Q: The target is a glycosyl hydrolase family 36 C-terminal domain-containing protein: MMGTLGIGSNLNEWSDEWIEQSGEFIGQYKGIRHLVQFGRQFRLTALRHKGVTAVQYSNTEGSDHVLFAFLHSQKLGEPLPRLRLAGLQADKSYLIEELGLSVSGRALMNIGVELPLRGDFDSLVYRIREQV

The starting binder is a nanobody, numbered sequentially like the target: QVQLQESGGGLVQAGGSLRLSCAASGRSVSNIETGWYRQAPGKERELVATIHVNGNTKYADSVRGRFTIARDNAKNTVYLQMNSLNPEDTAVYYCNAIDYNIETPSVTSYWGQGTQVTVSS

Backbone model:
């Protein structure tokens, strides 16, 4: 099974399908379901990399986000994909929970974050929450 | 500044088990993402398993249910338990760590030297 969405696909169906097929994200899905079902959706484009499909879901306040990314092809010697996030508050600090990384919204939106997608069909789900 | 040292590879018969170890230094394994990759002759390096900072794990489909990644924070070591081995698992296994520069949120990847696993029929 590929688990890959094409450009123009319904991204809500893509993220639901990917989570269900993964099995290992079931508990994580319950914690992010509200973002996927009711949040704002942003389709993200990787800097310097065309083999990545990425979508972000965010709450209205811009305080709670989830990033889905899938690497469907990798060229020899290609650098790690970098994604600029959307809908954050520039002056706030955010925790990327899976990475234990605290970064300003300004850096995440303007510089972006490199994703450790290191093989064909690699994928990730990151939770990004505003730190008080 | 992360250094990784693999051990535990070797020759094993099909159906057998091995446990690989990756001893880390320079950072606590509880604060970095670590994982195992493998490369068979003539093939690209592929992900085997990852354990995230928050403890979530991910496995390649080919090893799901047979391999288990775990970390021991007291020993600063990441393990790969490999059960029900078959000849297709023959490869050099590499430990990997991902660390971030918080000032320019960018990834630095560290690799061990690799350890050979050979599964005979």
């Amino acid at each position: 099974m590929m688990g890959t969405l094409g450009i123009g696909s319904n991204l809500n169906e893509w993220s639901d399908e990917w989570i269900e097929q993964s099995g290992e994200f079931i508990g994580q899905y319950k914690g992010i379901r509200h973002l996927v079902q009711f949040g704002r959706q942003f389709r993200l484009t990787a800097l310097r990399h065309k083999g990545v499909t990425a979508v972000q879901y965010s709450n209205t306040e811009g305080s709670d986000h989830v990033l889905f990314a899938f690497l469907h092809s990798q060229k020899l010697g290609e650098p790690l994909p970098r994604l600029r996030l959307a809908g954050l508050q520039a002056d706030k600090s955010y925790l990327i929970e899976e990475l234990g990384l605290s970064v300003s919204g300004r850096a995440l939106m303007n510089i972006g974050v490199e994703l450790p997608l290191r093989g064909d069909f690699d994928s990730l789900v990151y939770r990004i929450r505003e730190q008080v | 500044q992360v250094q990784l040292q693999e051990s535990g590879g070797g020759l094993v018969q099909a159906g057998g088990s091995l446990r690989l170890s990756c001893a880390a230094s320079g950072r606590s394994v509880s604060n970095i993402e670590t994982g195992w990759y493998r490369q068979a002759p003539g093939k690209e390096r592929e992900l085997v398993a990852t354990i995230h900072v928050n403890g979530n794990t991910k496995y390649a489909d080919s090893v799901r249910g047979r391999f288990t990644i775990a970390r021991d924070n007291a020993k600063n070591t990441v393990y790969l338990q490999m059960n029900s081995l078959n000849p297709e698992d023959t490869a050099v296994y590499y430990c990997n760590a991902i660390d971030y520069n918080i000032e320019t949120p960018s990834v630095t990847s560290y690799w061990g030297q690799g350890t050979q696993v050979t599964v005979s029929s």

A: Nothing here is measured in a lab; structures and outcomes alike are computer predictions.

Q: Relative to the start, is the V53Y design a tighter or a looser binder?

A: Looser, by prediction. In the binder's CDR2 loop, V53 makes a backbone-to-backbone hydrogen bond with target E98 and rests against E98, L99 and G100. The tyrosine design cannot be placed reliably, perhaps because a ring is too bulky where the backbones meet. The start remains the incumbent, the best design so far.

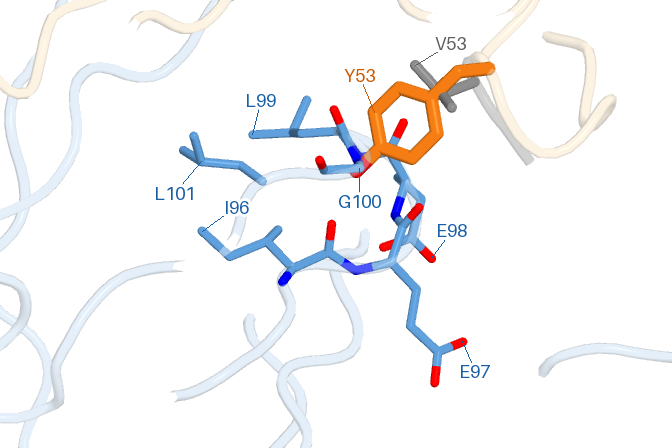
V53Y overlaid on the incumbent's pose, with the old side chain gray, the new one orange and target residues, including E98, L99 and G100, blue. Here and below, any dashes link polar atoms that lie close in one sampled model; the text goes by what most predictions agree on, which may be fewer bonds.

Q: Do T57H and Y100F together render the binder less effective?

A: Yes, it is predicted to be less effective. Binder T57 only grazes target E24, while Y100, in CDR3, lies against target L99 and L101 and hydrogen-bonds to the E114 backbone. Phenylalanine lacks the hydroxyl for that bond, but with paired changes and an uncertain structure, neither can be singled out.

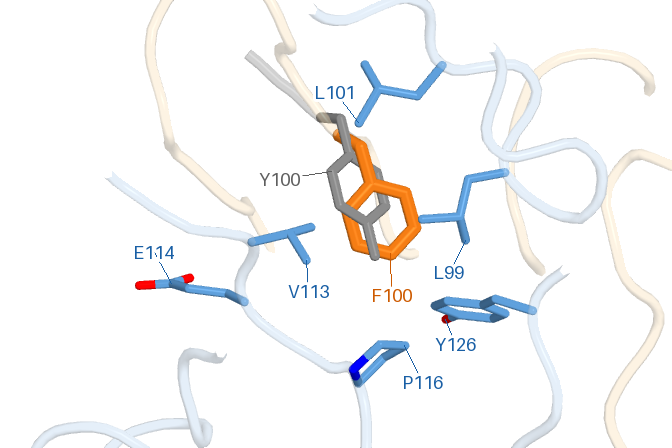
Y100F overlaid on the incumbent's pose, near target L99, L101 and E114.

Q: Does Y100R weaken or strengthen the association?

A: It weakens the modelled association. No dependable arrangement emerges, but a flexible, charged side chain is plausibly a poor substitute for a ring against the target's leucines.

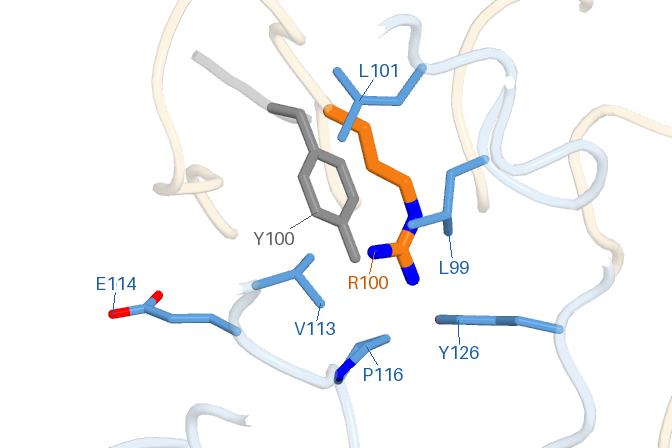
Y100R overlaid on the incumbent's pose, near target L99, L101 and E114.

Q: Would N54K make binding worse or better?

A: Worse, as computed. Binder N54, in CDR2, touches target E98, so a positive charge might look attractive. Yet the lysine design has no clear placement, and the old contact does not explain the decline.

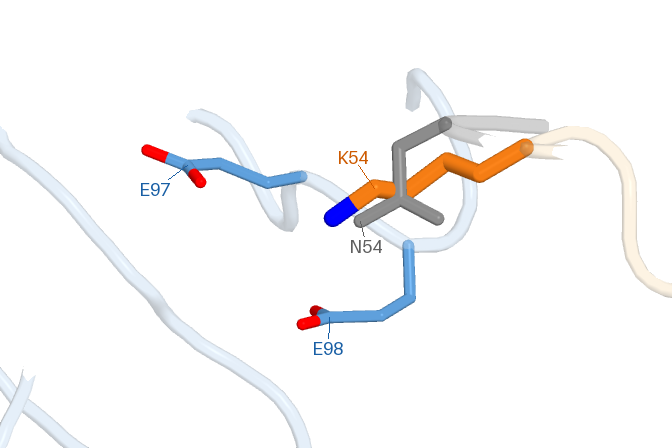
N54K beside target E97 and E98.

Q: With I98Q, should we expect the binder to improve?

A: No, expect a decline. Binder I98, in CDR3, sits against target P116. Glutamine's contacts are uncertain, though its polar amide may suit the proline ring less well than a hydrocarbon does.

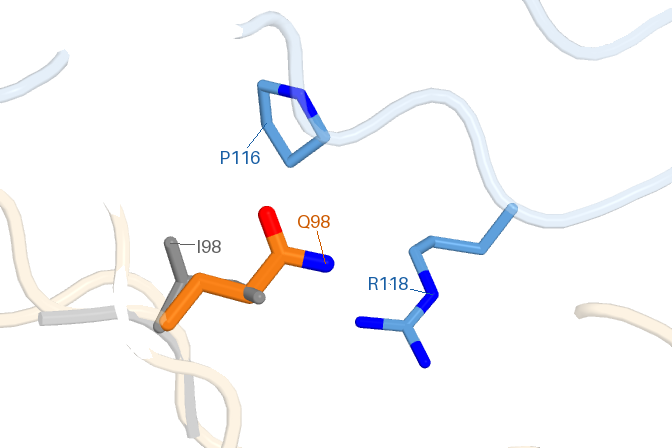
I98Q overlaid on the incumbent's pose, near target P116 and R118.

Q: Would Y100W be a gain or a loss for binding?

A: A predicted loss. Tryptophan stays aromatic, but it is larger and lacks the hydroxyl that reaches the target's E114 backbone. Either difference could matter, as the new complex is unresolved.

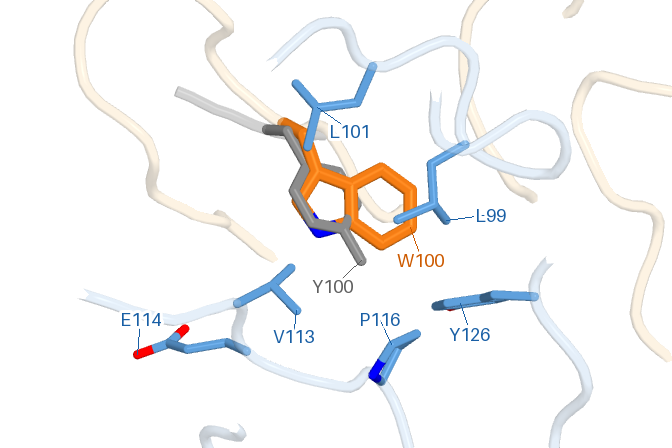
Y100W overlaid on the incumbent's pose, near target L99, L101 and E114.

Q: Is the design with H52F and I98R tighter or looser than the incumbent?

A: Tighter, by prediction, so both changes carry forward. Binder F52 touches target E98 as histidine does, and R98 keeps the contact with target P116, possibly through its long hydrocarbon stem. Elsewhere, binder T57 gains a backbone hydrogen bond to target Q28, and binder V107 loses touch with target L80. The credit cannot be divided between the changes.

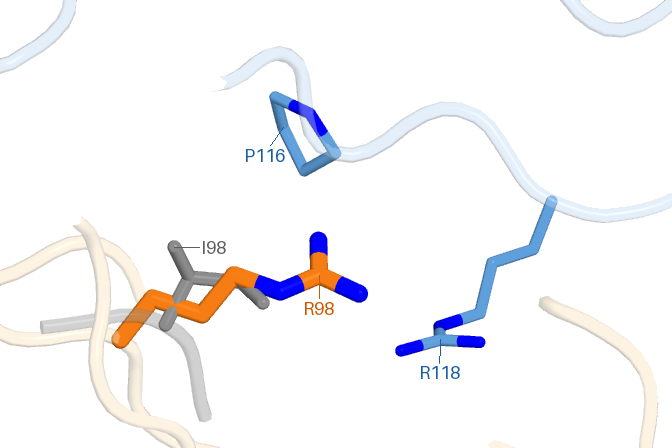
I98R beside target P116 and R118.

Q: Does Y100L render this new incumbent less effective?

A: Yes, far less effective in the prediction. Here binder Y100 leans on target L99. Leucine preserves hydrophobicity yet yields no trustworthy complex, which suggests that greasiness alone is insufficient.

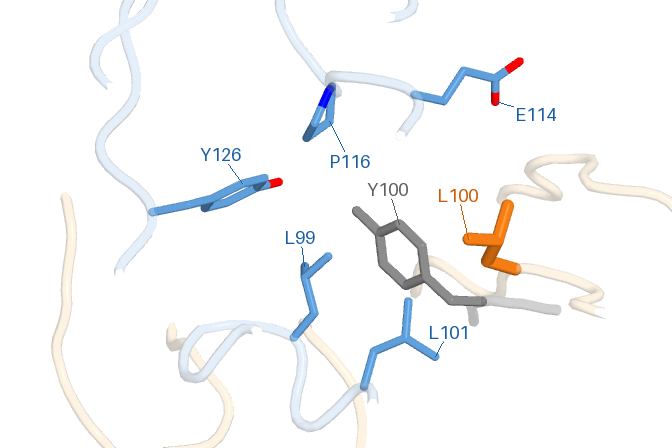
Y100L overlaid on the incumbent's pose, near target L99 and L101.

Q: Do R98I and V107L together weaken or strengthen the association?

A: They greatly weaken the computed association. Binder R98 meets target P116, while V107 lies against target E114 and bonds to it through the binder backbone. The new contacts are unknown, and the cause could be restoring isoleucine, enlarging the valine, or both.

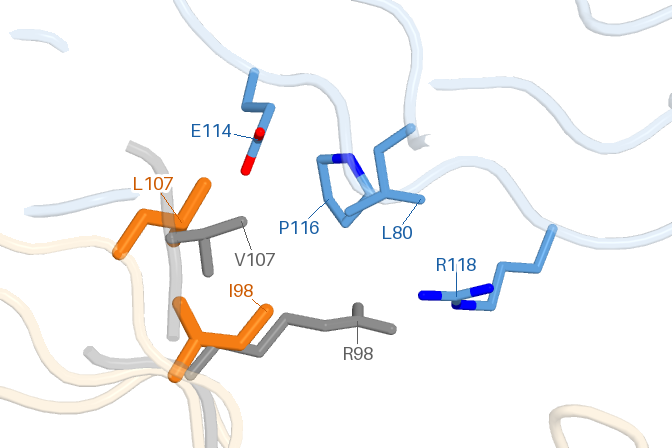
R98I and V107L overlaid on the incumbent's pose, near target L80, E114, P116 and R118.

Q: Would N54Y make binding worse or better?

A: Far worse, as modelled. Binder N54 now nestles against target E97 and E98. A large ring may fit badly against this helical stretch, though the structure is too uncertain to show it.

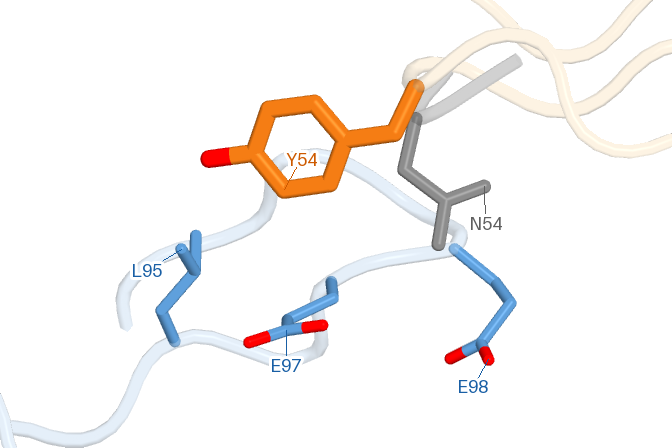
N54Y overlaid on the incumbent's pose, near target L95, E97 and E98.

Q: Should we expect an improvement from Y100I?

A: No, expect a large decline. The design finds no convincing fit. Isoleucine branches close to the backbone and probably cannot reproduce the way tyrosine's flat ring meets target L99.

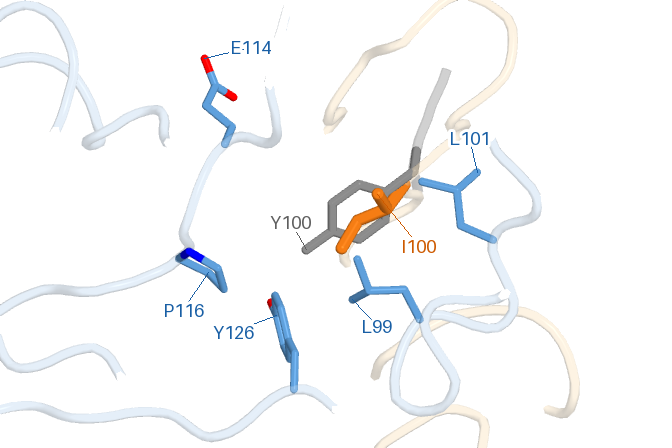
Y100I overlaid on the incumbent's pose, near target L99 and L101.

Q: Would N56M be a gain or a loss?

A: A predicted gain, and it joins the incumbent. Binder N56, in CDR2, touches target Q28 and Y29 and hydrogen-bonds to Y29. Methionine gives up that bond, keeps both neighbours and reaches F25 on a target helix. Binder F52 and K58 also meet F25, and binder Y100 meets target P116, while K58 loses its salt bridge to target D122. Better nonpolar packing seems to outweigh the lost polar links.

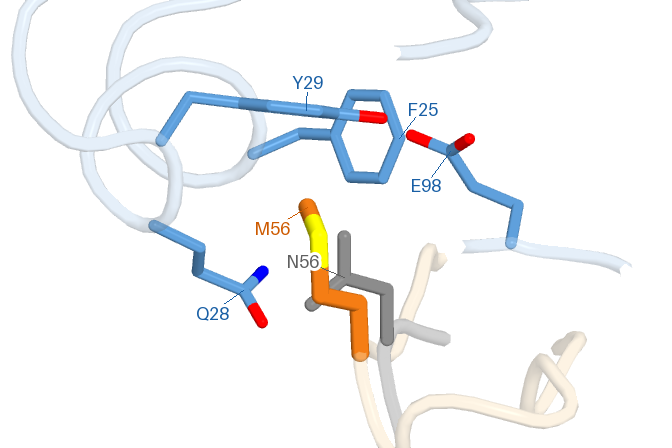
N56M beside target F25, Q28 and Y29.

Q: Is the S106Y design tighter or looser than that incumbent?

A: Much looser, by prediction. Binder S106, in CDR3, sits against target E114. Tyrosine may crowd the loops here, but there is no reliable geometry to confirm that.

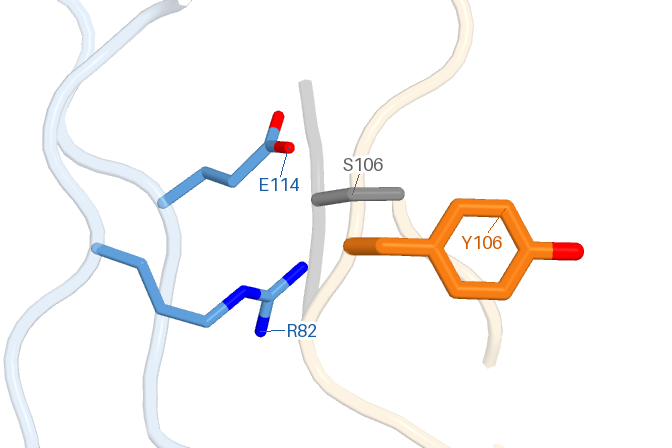
S106Y beside target R82 and E114.

Q: Do N54D and T57D together render the binder less effective?

A: Yes, far less effective, as computed. Binder N54 touches target E97, and the T57 backbone bonds to target Q28. Aspartate at 54 could be repelled by the nearby glutamates, but the placement is doubtful and neither change is isolated.

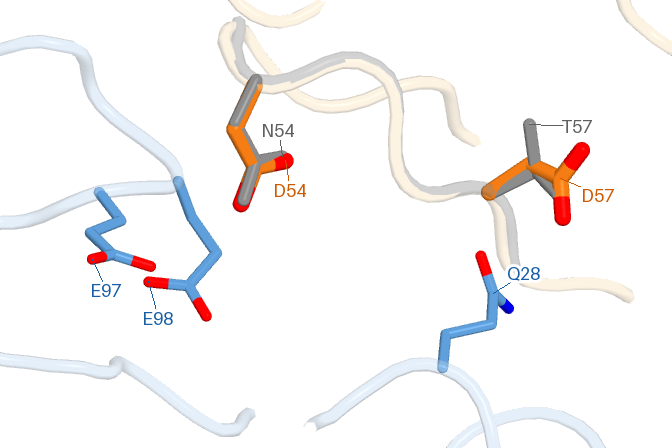
N54D and T57D overlaid on the incumbent's pose, near target Q28, E97 and E98.

Q: Does Y100V weaken or strengthen the association?

A: It sharply weakens the predicted association. In this incumbent, binder Y100 contacts target L99, L101 and P116 and hydrogen-bonds to Y126. Valine keeps only the leucines. Binder V107 gains contact with target L99 but loses its backbone bond to E114. Tyrosine's reach and polar tip appear to help seat the loop.

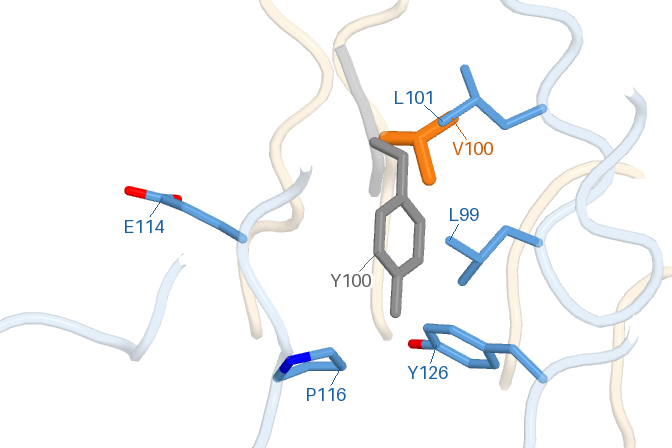
Y100V beside target L99, L101, P116 and Y126.

Q: Would P105L make binding worse or better?

A: Far better, as modelled, and this design becomes the incumbent. Binder P105, in CDR3, touches target V103 and V113, and its backbone bonds to target R82 and the E114 backbone. Leucine keeps V103 and the E114 bond, and trades the others for target A107, I111 and G112. Binder Y100 exchanges target P116 for V113, while binder S106 leaves target E114 and hydrogen-bonds to R82. Leucine probably fills a nonpolar patch beyond proline's reach.

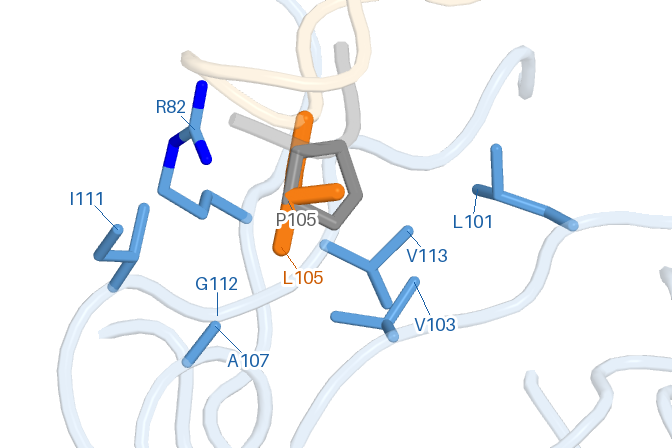
P105L beside target V103, A107, I111 and G112.

Q: Which design ranks best overall?

A: The one carrying H52F, N56M, I98R and P105L, with a confidently modelled interface and far better predicted binding than the start: QVQLQESGGGLVQAGGSLRLSCAASGRSVSNIETGWYRQAPGKERELVATIFVNGMTKYADSVRGRFTIARDNAKNTVYLQMNSLNPEDTAVYYCNARDYNIETLSVTSYWGQGTQVTVSS

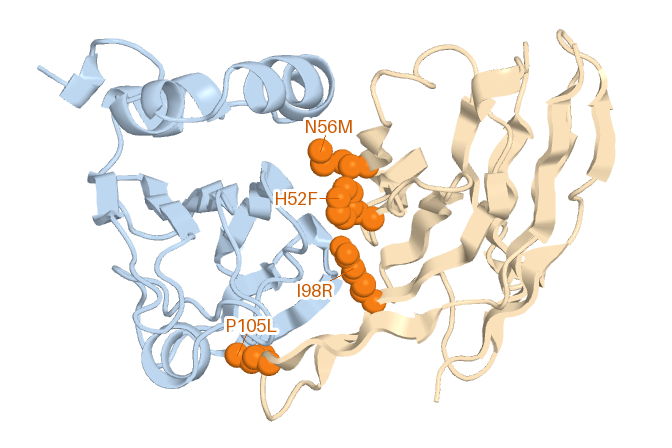
The whole final complex, with the target pale blue, the binder pale orange and side chains that differ from the start as orange spheres.

Q: What does this target want from a binder?

A: The predictions favor nonpolar side chains that extend onto its hydrophobic patches: leucine at binder 105 against target V103, A107 and I111, and methionine at binder 56 against target F25 and Y29. They favor keeping tyrosine at binder 100, over target L99 and L101, where every replacement tried fares worse, though phenylalanine appears only with another change. Binder F52 and R98 are supported as a pair. Backbone hydrogen bonds frame this packing, from binder V53 to target E98, T57 to target Q28, and L105 and V107 to target E114.

They disfavor tyrosine's bulk at binder 53, 54 and 106, where valine, asparagine and serine do better, as well as glutamine at 98. Charge at binder 54 also looks unhelpful, even a positive one beside the target's glutamates.